Designing a nanobody against a cyanobacterial Hfq-related protein

This site poses a mixed chemical problem. It consists largely of β-strands, where charged side chains lie among nonpolar ones, so a binder must cover greasy surface without stranding the polar groups it displaces from water. The target is an Hfq-related domain-containing protein from Cyanobacteriota, and the binder is a nanobody. Nothing here rests on measured binding; every structure and outcome is predicted.

Target sequence: MYKMLTEFDTSLPSIKQVQKLIQENTQIELKLITGDVIAGKVLWQDLQCFCIMSEDNQKTTVWKQAIAFLKVGE

Starting nanobody: QVQLQESGGGLVQAGGSLRLSCAASGTDVSKRPHGWYRQAPGKERELVASIAPLNTTDYADSVKGRFTISRDNAKNTVYLQMNSLKPEDTAVYYCAVNKGGVISINGPYSYWGQGTQVTVSS

A model of the two together, with the target as the first chain:
Amino acid sequence: MYKMLTEFDTSLPSIKQVQKLIQENTQIELKLITGDVIAGKVLWQDLQCFCIMSEDNQKTTVWKQAIAFLKVGE
Amino acid sequence: QVQLQESGGGLVQAGGSLRLSCAASGTDVSKRPHGWYRQAPGKERELVASIAPLNTTDYADSVKGRFTISRDNAKNTVYLQMNSLKPEDTAVYYCAVNKGGVISINGPYSYWGQGTQVTVSS
Repeated sequence: MYKMLTEFDTSLPSIKQVQKLIQENTQIELKLITGDVIAGKVLWQDLQCFCIMSEDNQKTTVWKQAIAFLKVGE
Repeated sequence: QVQLQESGGGLVQAGGSLRLSCAASGTDVSKRPHGWYRQAPGKERELVASIAPLNTTDYADSVKGRFTISRDNAKNTVYLQMNSLKPEDTAVYYCAVNKGGVISINGPYSYWGQGTQVTVSS
């Protein structure tokens, strides 16, 4: 029937922005649709998720659909 | 080791203003989430304001529009400006900081000050 064929469309400005954030290890904040704010740095991304690394090396995987906005530091 | 010292509490009439300060040592206020809590007699401690490293803030509904959290990175200090004070704002106010960089600004927080009393008379 169907297999997952999703590709990471790296031409999208939003994907390029996050690729740069990962490369530069930039501080960010995520406002979640739950009302929470997650602060840290993006370690990696895939089609559906960001992995956010804390200063003490704790990792939190956030599903992109749960994000209201991303704030970029520096 | 992290130490937090609150100051600026006191007695004030309803409608008045106070500014609380939280001087931090052993941590950099610009890099960590910070919160102000309060606890009135016989009640549970509640989060009233929080600030994230890039200045996203949140407030309890009971204080929105009246309280403002801020920080001064050069002084390593977090502030709570409290305007239009009401008797129901009477409480011990605590500042708190999270150890890690990833946070729900709703807590829980890891490090706490000793508290400063705010009393609002009618």

Numbering is sequential along each chain, not by an antibody scheme. All substitutions are in the binder, whose recognition loops are CDR1, CDR2 and CDR3. Each mutant is compared with the parent sequence, meaning the best design so far.

1. Would A52P with L54V help or hurt the interaction with the target? Prediction: Hurt, badly. In the parent's CDR2, Ala52 rests against target Glu29, while Leu54 lies among target residues 27–29 and 71–73, hydrogen-bonding to Glu29 and Lys71 through backbone atoms. The mutant cannot be placed reliably. A stiffened loop or a shortened side chain could be responsible.

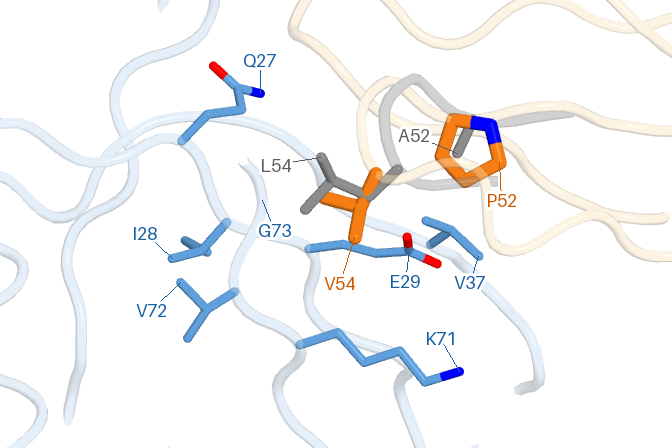
A52P and L54V near target Glu29 and Lys71, with old side chains gray, new ones orange and target residues blue. Here and below, any dashes link polar atoms that lie close in one sampled model; some don't hold up in repeat predictions, and the text doesn't count them.

2. Would G100R with V102I be a gain or a loss for binding? Prediction: A gain. In CDR3, Gly100 only grazes target Asp56, whereas arginine reaches target Gln58 and hydrogen-bonds to the backbone of target Lys59. Ile102 meets target Ile38 instead of Ile52 and Ser54. The pose shifts: backbone pairing with target Ala39 passes from binder position 102 to Gly101, and binder Asp58 gains a salt bridge to target Lys31. Neither substitution can be credited alone, and both are carried forward.

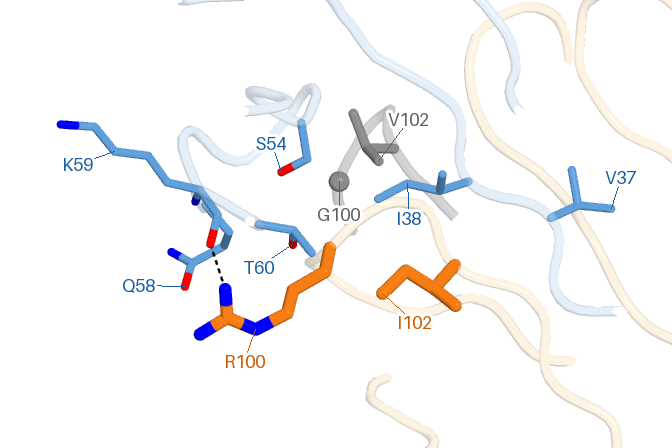
G100R and V102I near target Ile38, Gln58 and Lys59, with the old binder laid onto the new pose.

3. If we introduce G101P, should we expect the binder to improve? Prediction: No, expect a decline. Gly101 in CDR3 pairs with the backbone of target Ala39, and the mutant has no dependable pose. Proline lacks an amide hydrogen and restricts the chain, which probably disrupts that pairing.

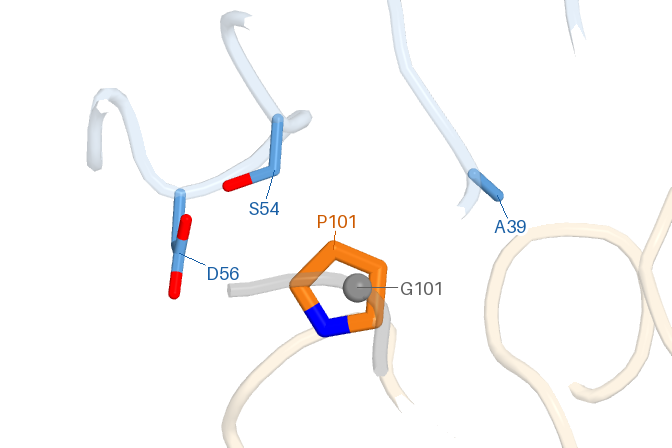
G101P near target Ala39, Ser54 and Asp56.

4. Does A52V with S104R improve or worsen binding? Prediction: Worsens it greatly. Binder Ala52 touches target Glu29, and Ser104 in CDR3 hydrogen-bonds to target Asp36. Arginine might seem a natural partner for aspartate, yet no trustworthy complex emerges. Either larger side chain may crowd the interface.

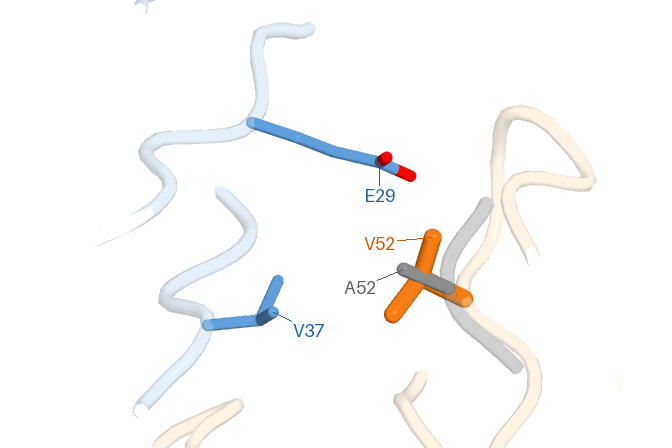
A52V beside target Glu29 and Val37.

5. How, do D58W and Y111W change binding? Prediction: They erode it. Asp58 in CDR2 forms a salt bridge with target Lys31, which uncharged tryptophan merely brushes. In CDR3, position 111 loses its faint contact with target Asp56, and Lys99 and Arg100 lose hydrogen bonds. The missing charge pair is a plausible cause, though it is not isolated.

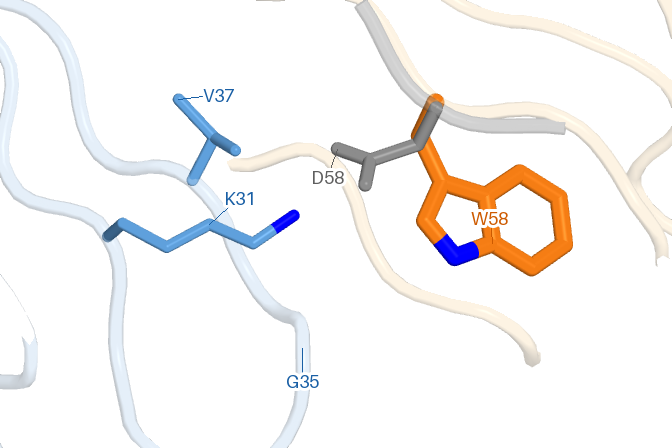
D58W near target Lys31, Gly35 and Val37.

6. Would L54N with I105Q help or hurt the interaction? Prediction: Hurt, severely. Binder Leu54 is nestled between target strands, while Ile105 in CDR3 hardly reaches target Asp36. With polar amides at both positions, the binder finds no reliable placement. Leucine's broader contact makes its loss the likelier cause.

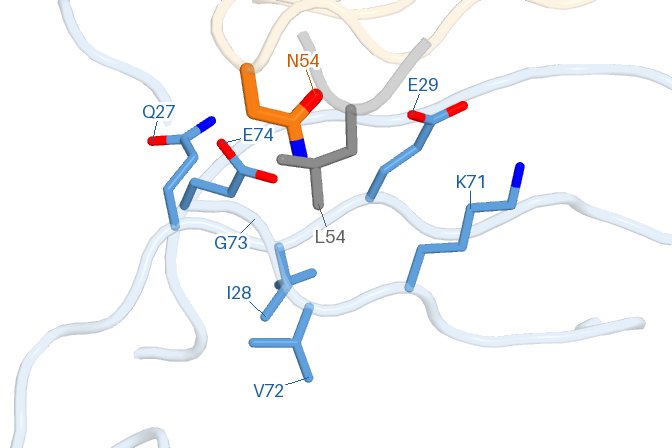
L54N among target Ile28, Glu29, Lys71 and Val72.

7. Would T56D with G101T be a gain or a loss? Prediction: A large loss. Thr56 in CDR2 hydrogen-bonds to target Glu29 and Lys71, and binder Gly101 pairs with target Ala39. The mutant's pose is unresolved. Aspartate may repel the glutamate, and branched threonine may fit poorly where glycine sat.

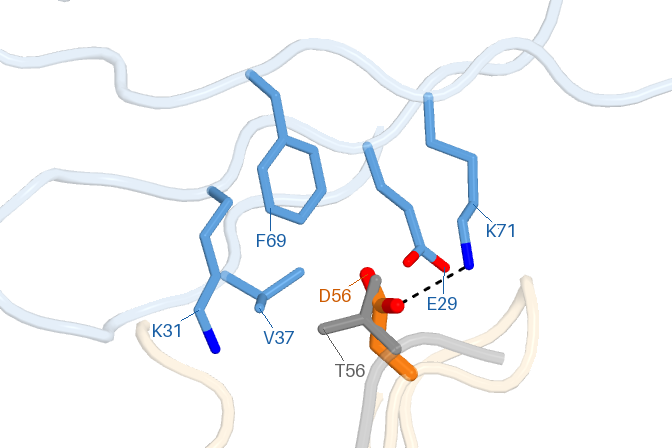
T56D near target Glu29, Lys31 and Lys71.

8. If we introduce P53V and I105P, should we expect improvement? Prediction: Yes, improvement expected. In CDR2, Val53 keeps proline's contact with target Ala39, reaches target Gln27 and adds a backbone hydrogen bond to target Glu29, plausibly through the amide hydrogen that proline lacks. In CDR3, Pro105 settles against target Gly35, where isoleucine only skimmed Asp36. Their contributions are not separated, and both join the parent sequence.

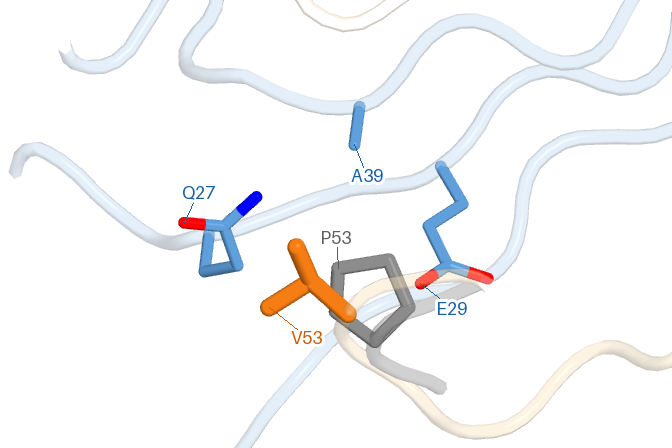
P53V beside target Gln27, Glu29 and Ala39.

9. Does K99A with G101D improve or worsen binding? Prediction: Worsens it sharply. In the parent's CDR3, Lys99 makes a backbone hydrogen bond to target Ser54, and Gly101 pairs with target Ala39. No convincing pose remains. Removing positive charge and adding negative charge near target Glu55 and Asp56 may be unfavorable, as may filling glycine's space.

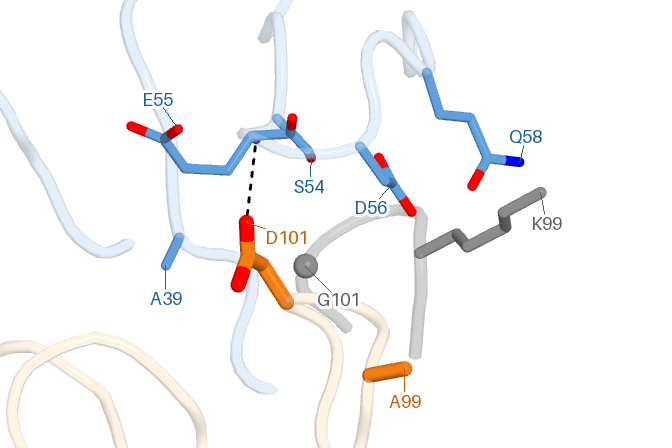
K99A and G101D near target Ala39, Ser54, Glu55 and Asp56.

10. How does S104T change binding? Prediction: It erodes binding. Ser104 in CDR3 hydrogen-bonds to target Asp36, but threonine only leans against it. Both carry a hydroxyl, so the added methyl probably turns that group away from its partner.

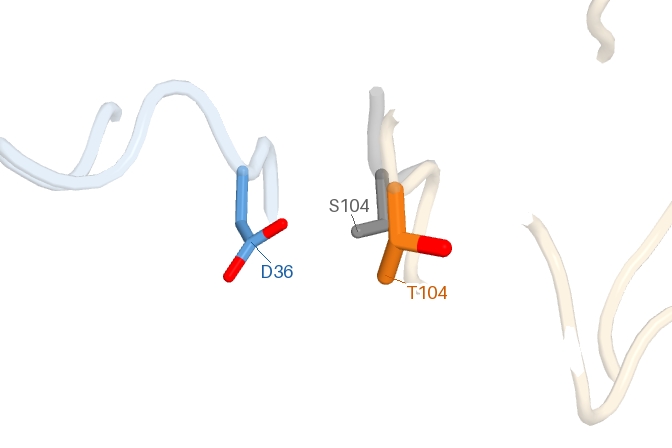
S104T beside target Asp36.

11. Would R32N with D58L help or hurt the interaction? Prediction: Hurt, considerably. Arg32 in CDR1 forms a salt bridge with target Asp56, and binder Asp58 forms one with target Lys31. The neutral replacements lose both and make only glancing contacts, while binder Pro33 leaves target Ala39. This suggests that charge pairing matters, without showing which pair matters more.

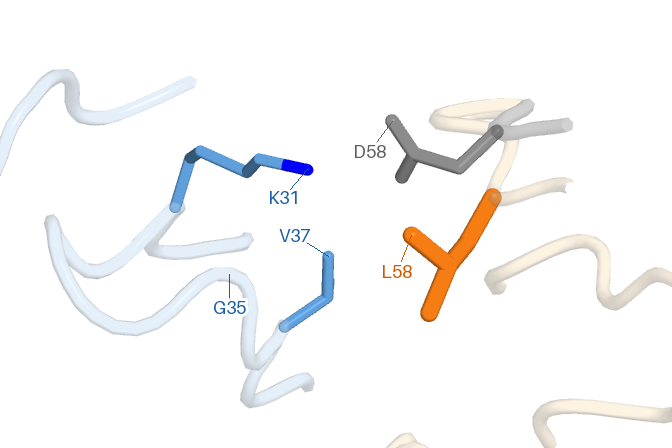
D58L near target Lys31, Gly35 and Val37.

12. Would V53Y with I103W be a gain or a loss? Prediction: A heavy loss. Binder Tyr53 retains valine's contacts with target Glu29 and Ala39 but loses Gln27. In CDR3, Ile103 pairs backbone to backbone with target Val37, whereas tryptophan simply rests on it. CDR1 contacts rearrange too. The bulky rings may prevent close strand pairing.

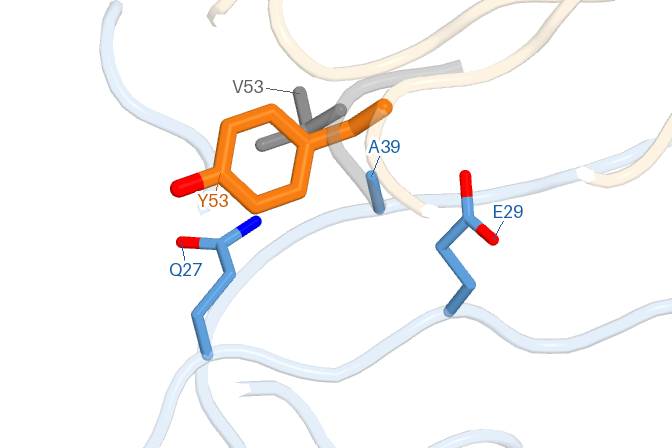
V53Y beside target Gln27, Glu29 and Ala39.

13. If we introduce R32Y and G101R, should we expect improvement? Prediction: No, expect a steep decline. Binder Tyr32 loses arginine's salt bridge to target Asp56 and finds no lasting partner. Binder Arg101 touches target Ser54 and Gln58 and hydrogen-bonds to Thr60, but gives up glycine's backbone pairing with Ala39. The new contacts apparently cannot repay these losses.

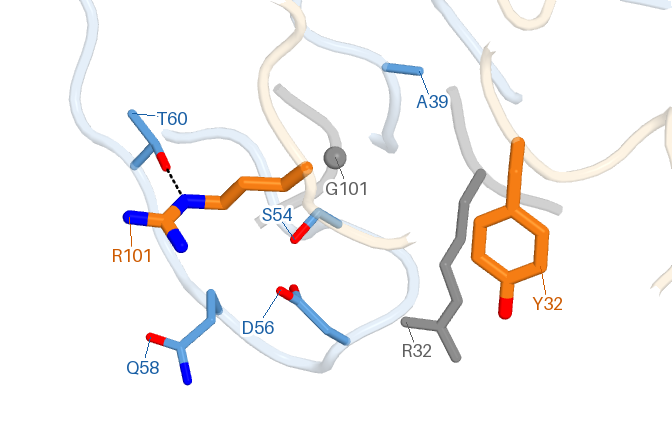
R32Y and G101R near target Ala39, Asp56, Gln58 and Thr60.

14. Does N98S improve or worsen binding? Prediction: Improves it greatly. Neither asparagine nor serine at this CDR3 position makes sustained contact with the target. Elsewhere, binder Arg32 moves its salt bridge from target Asp56 to Glu55, binder Thr56 gains a backbone hydrogen bond to target Glu29, and binder Lys99 loses its bond to target Ser54. These changes do not clearly explain so large a gain; the smaller residue may let the loop settle better. The parent sequence now includes N98S.

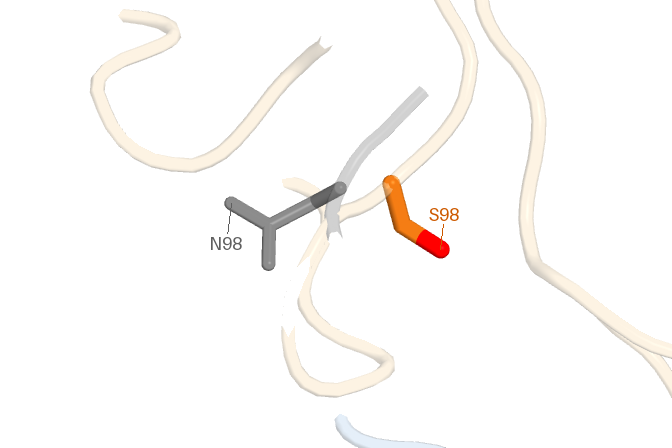
N98S, with no target residue close enough to be drawn.

15. How does L54N alone change binding? Prediction: It erodes binding severely. Binder Leu54 is surrounded by target residues 27–29 and 71–73, but asparagine makes only fleeting contacts and loses the backbone hydrogen bonds. Its CDR2 neighbors Ala52 and Val53 also let go of target Glu29. Leucine's nonpolar bulk appears to seat this stretch of the loop.

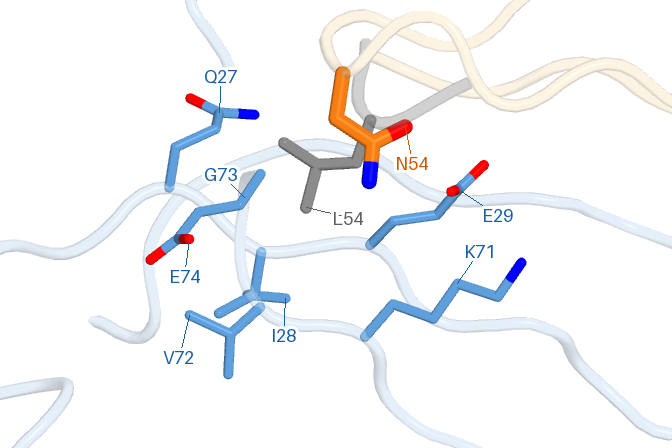
L54N near target Glu29, Lys71, Val72 and Gly73.

16. Would L54D help or hurt the interaction? Prediction: Hurt, badly. Aspartate keeps none of binder Leu54's contacts, and Ala52 and Val53 in the same loop lose packing. A carboxylate is costly to remove from water, and target Glu29 may repel it despite the nearby Lys71.

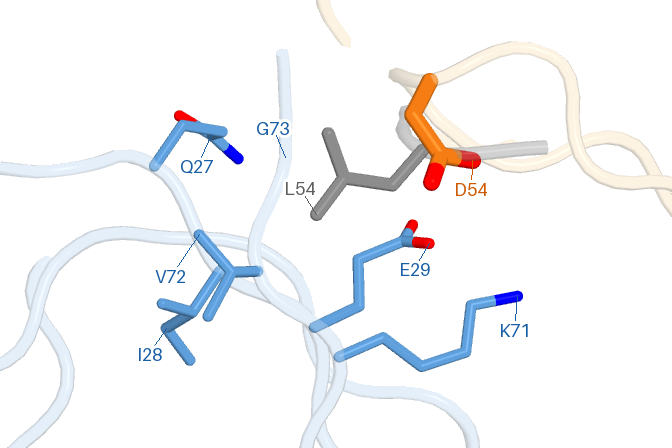
L54D near target Ile28, Glu29 and Lys71.

17. Would L54D with R100K be a gain or a loss? Prediction: A large loss. Besides removing the leucine, this replaces binder Arg100, which hydrogen-bonds to target Asp56, Gln58, Lys59 and Thr60. The mutant has no credible pose. Lysine offers fewer donor groups, but L54D is already very damaging alone, so we learn little about R100K.

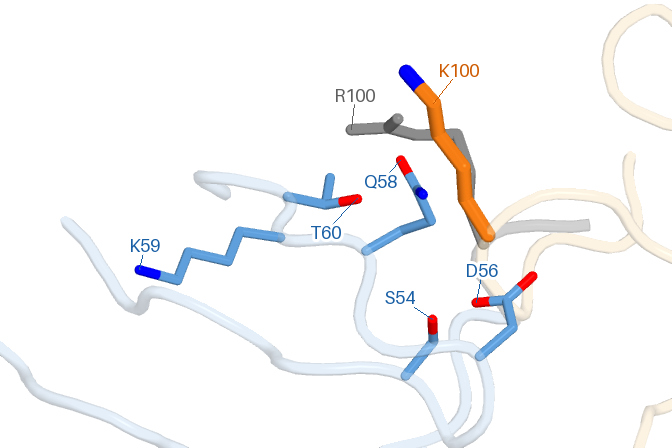
R100K near target Asp56, Gln58, Lys59 and Thr60.

18. If we introduce A52T and L54V, should we expect improvement? Prediction: No, expect a major decline. Binder Thr52 adds a hydrogen bond to alanine's contact with target Glu29. Binder Val54, however, reaches only target Glu29 and Gly73 and loses leucine's backbone bonds. Valine is probably too short despite being nonpolar, although threonine may share responsibility.

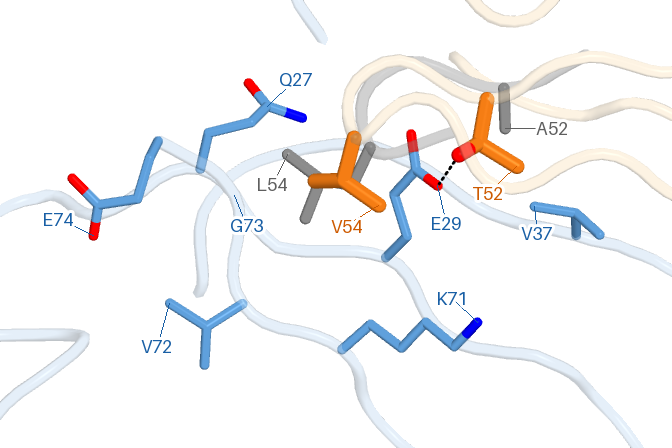
A52T and L54V near target Glu29, Lys71 and Gly73.

19. Does I103M improve or worsen binding? Prediction: Neither; it looks neutral. Methionine preserves the CDR3 backbone pairing that isoleucine makes with target Val37. The main chain seems to do the work here, provided the side chain allows it. The parent sequence keeps isoleucine.

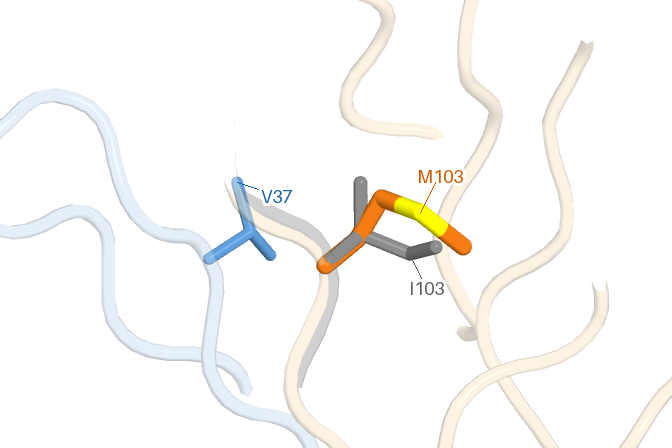
I103M beside target Val37.

The best design overall is mutant 14, which carries P53V, N98S, G100R, V102I and I105P. It is predicted to be far better than the starting nanobody, with a confidently modelled interface.

Final sequence: QVQLQESGGGLVQAGGSLRLSCAASGTDVSKRPHGWYRQAPGKERELVASIAVLNTTDYADSVKGRFTISRDNAKNTVYLQMNSLKPEDTAVYYCAVSKRGIISPNGPYSYWGQGTQVTVSS

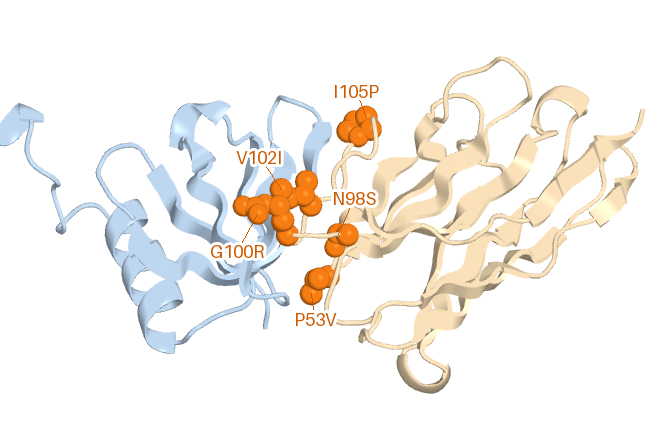
The final complex, with the target pale blue, the binder pale orange and side chains that differ from the start as orange spheres.

What does this target want from a binder? In CDR2, the predictions favor leucine at 54, lying between the target strands that carry Glu29 and Lys71; polar or acidic replacements fare very poorly, as do the mutants containing valine there. Alongside it they favor small Ala52, Val53 with its backbone free to hydrogen-bond, and Thr56 as a partner for target Glu29, though these were changed only in pairs.

In CDR3, the predictions favor backbone pairing with target Val37 and Ala39, using glycine at 101 and isoleucine or methionine at 103. The preferred loop also has Arg100 reaching target Gln58 to Thr60, nonpolar Ile102 against target Ile38, an unbranched hydroxyl at 104 for target Asp36, Pro105 against target Gly35, and serine rather than asparagine at 98. Around the edges, they favor keeping binder Arg32 opposite target Glu55 and Asp56, and binder Asp58 opposite target Lys31. They argue against giving up these salt bridges, replacing Gly101, or adding bulky rings that cost a backbone hydrogen bond.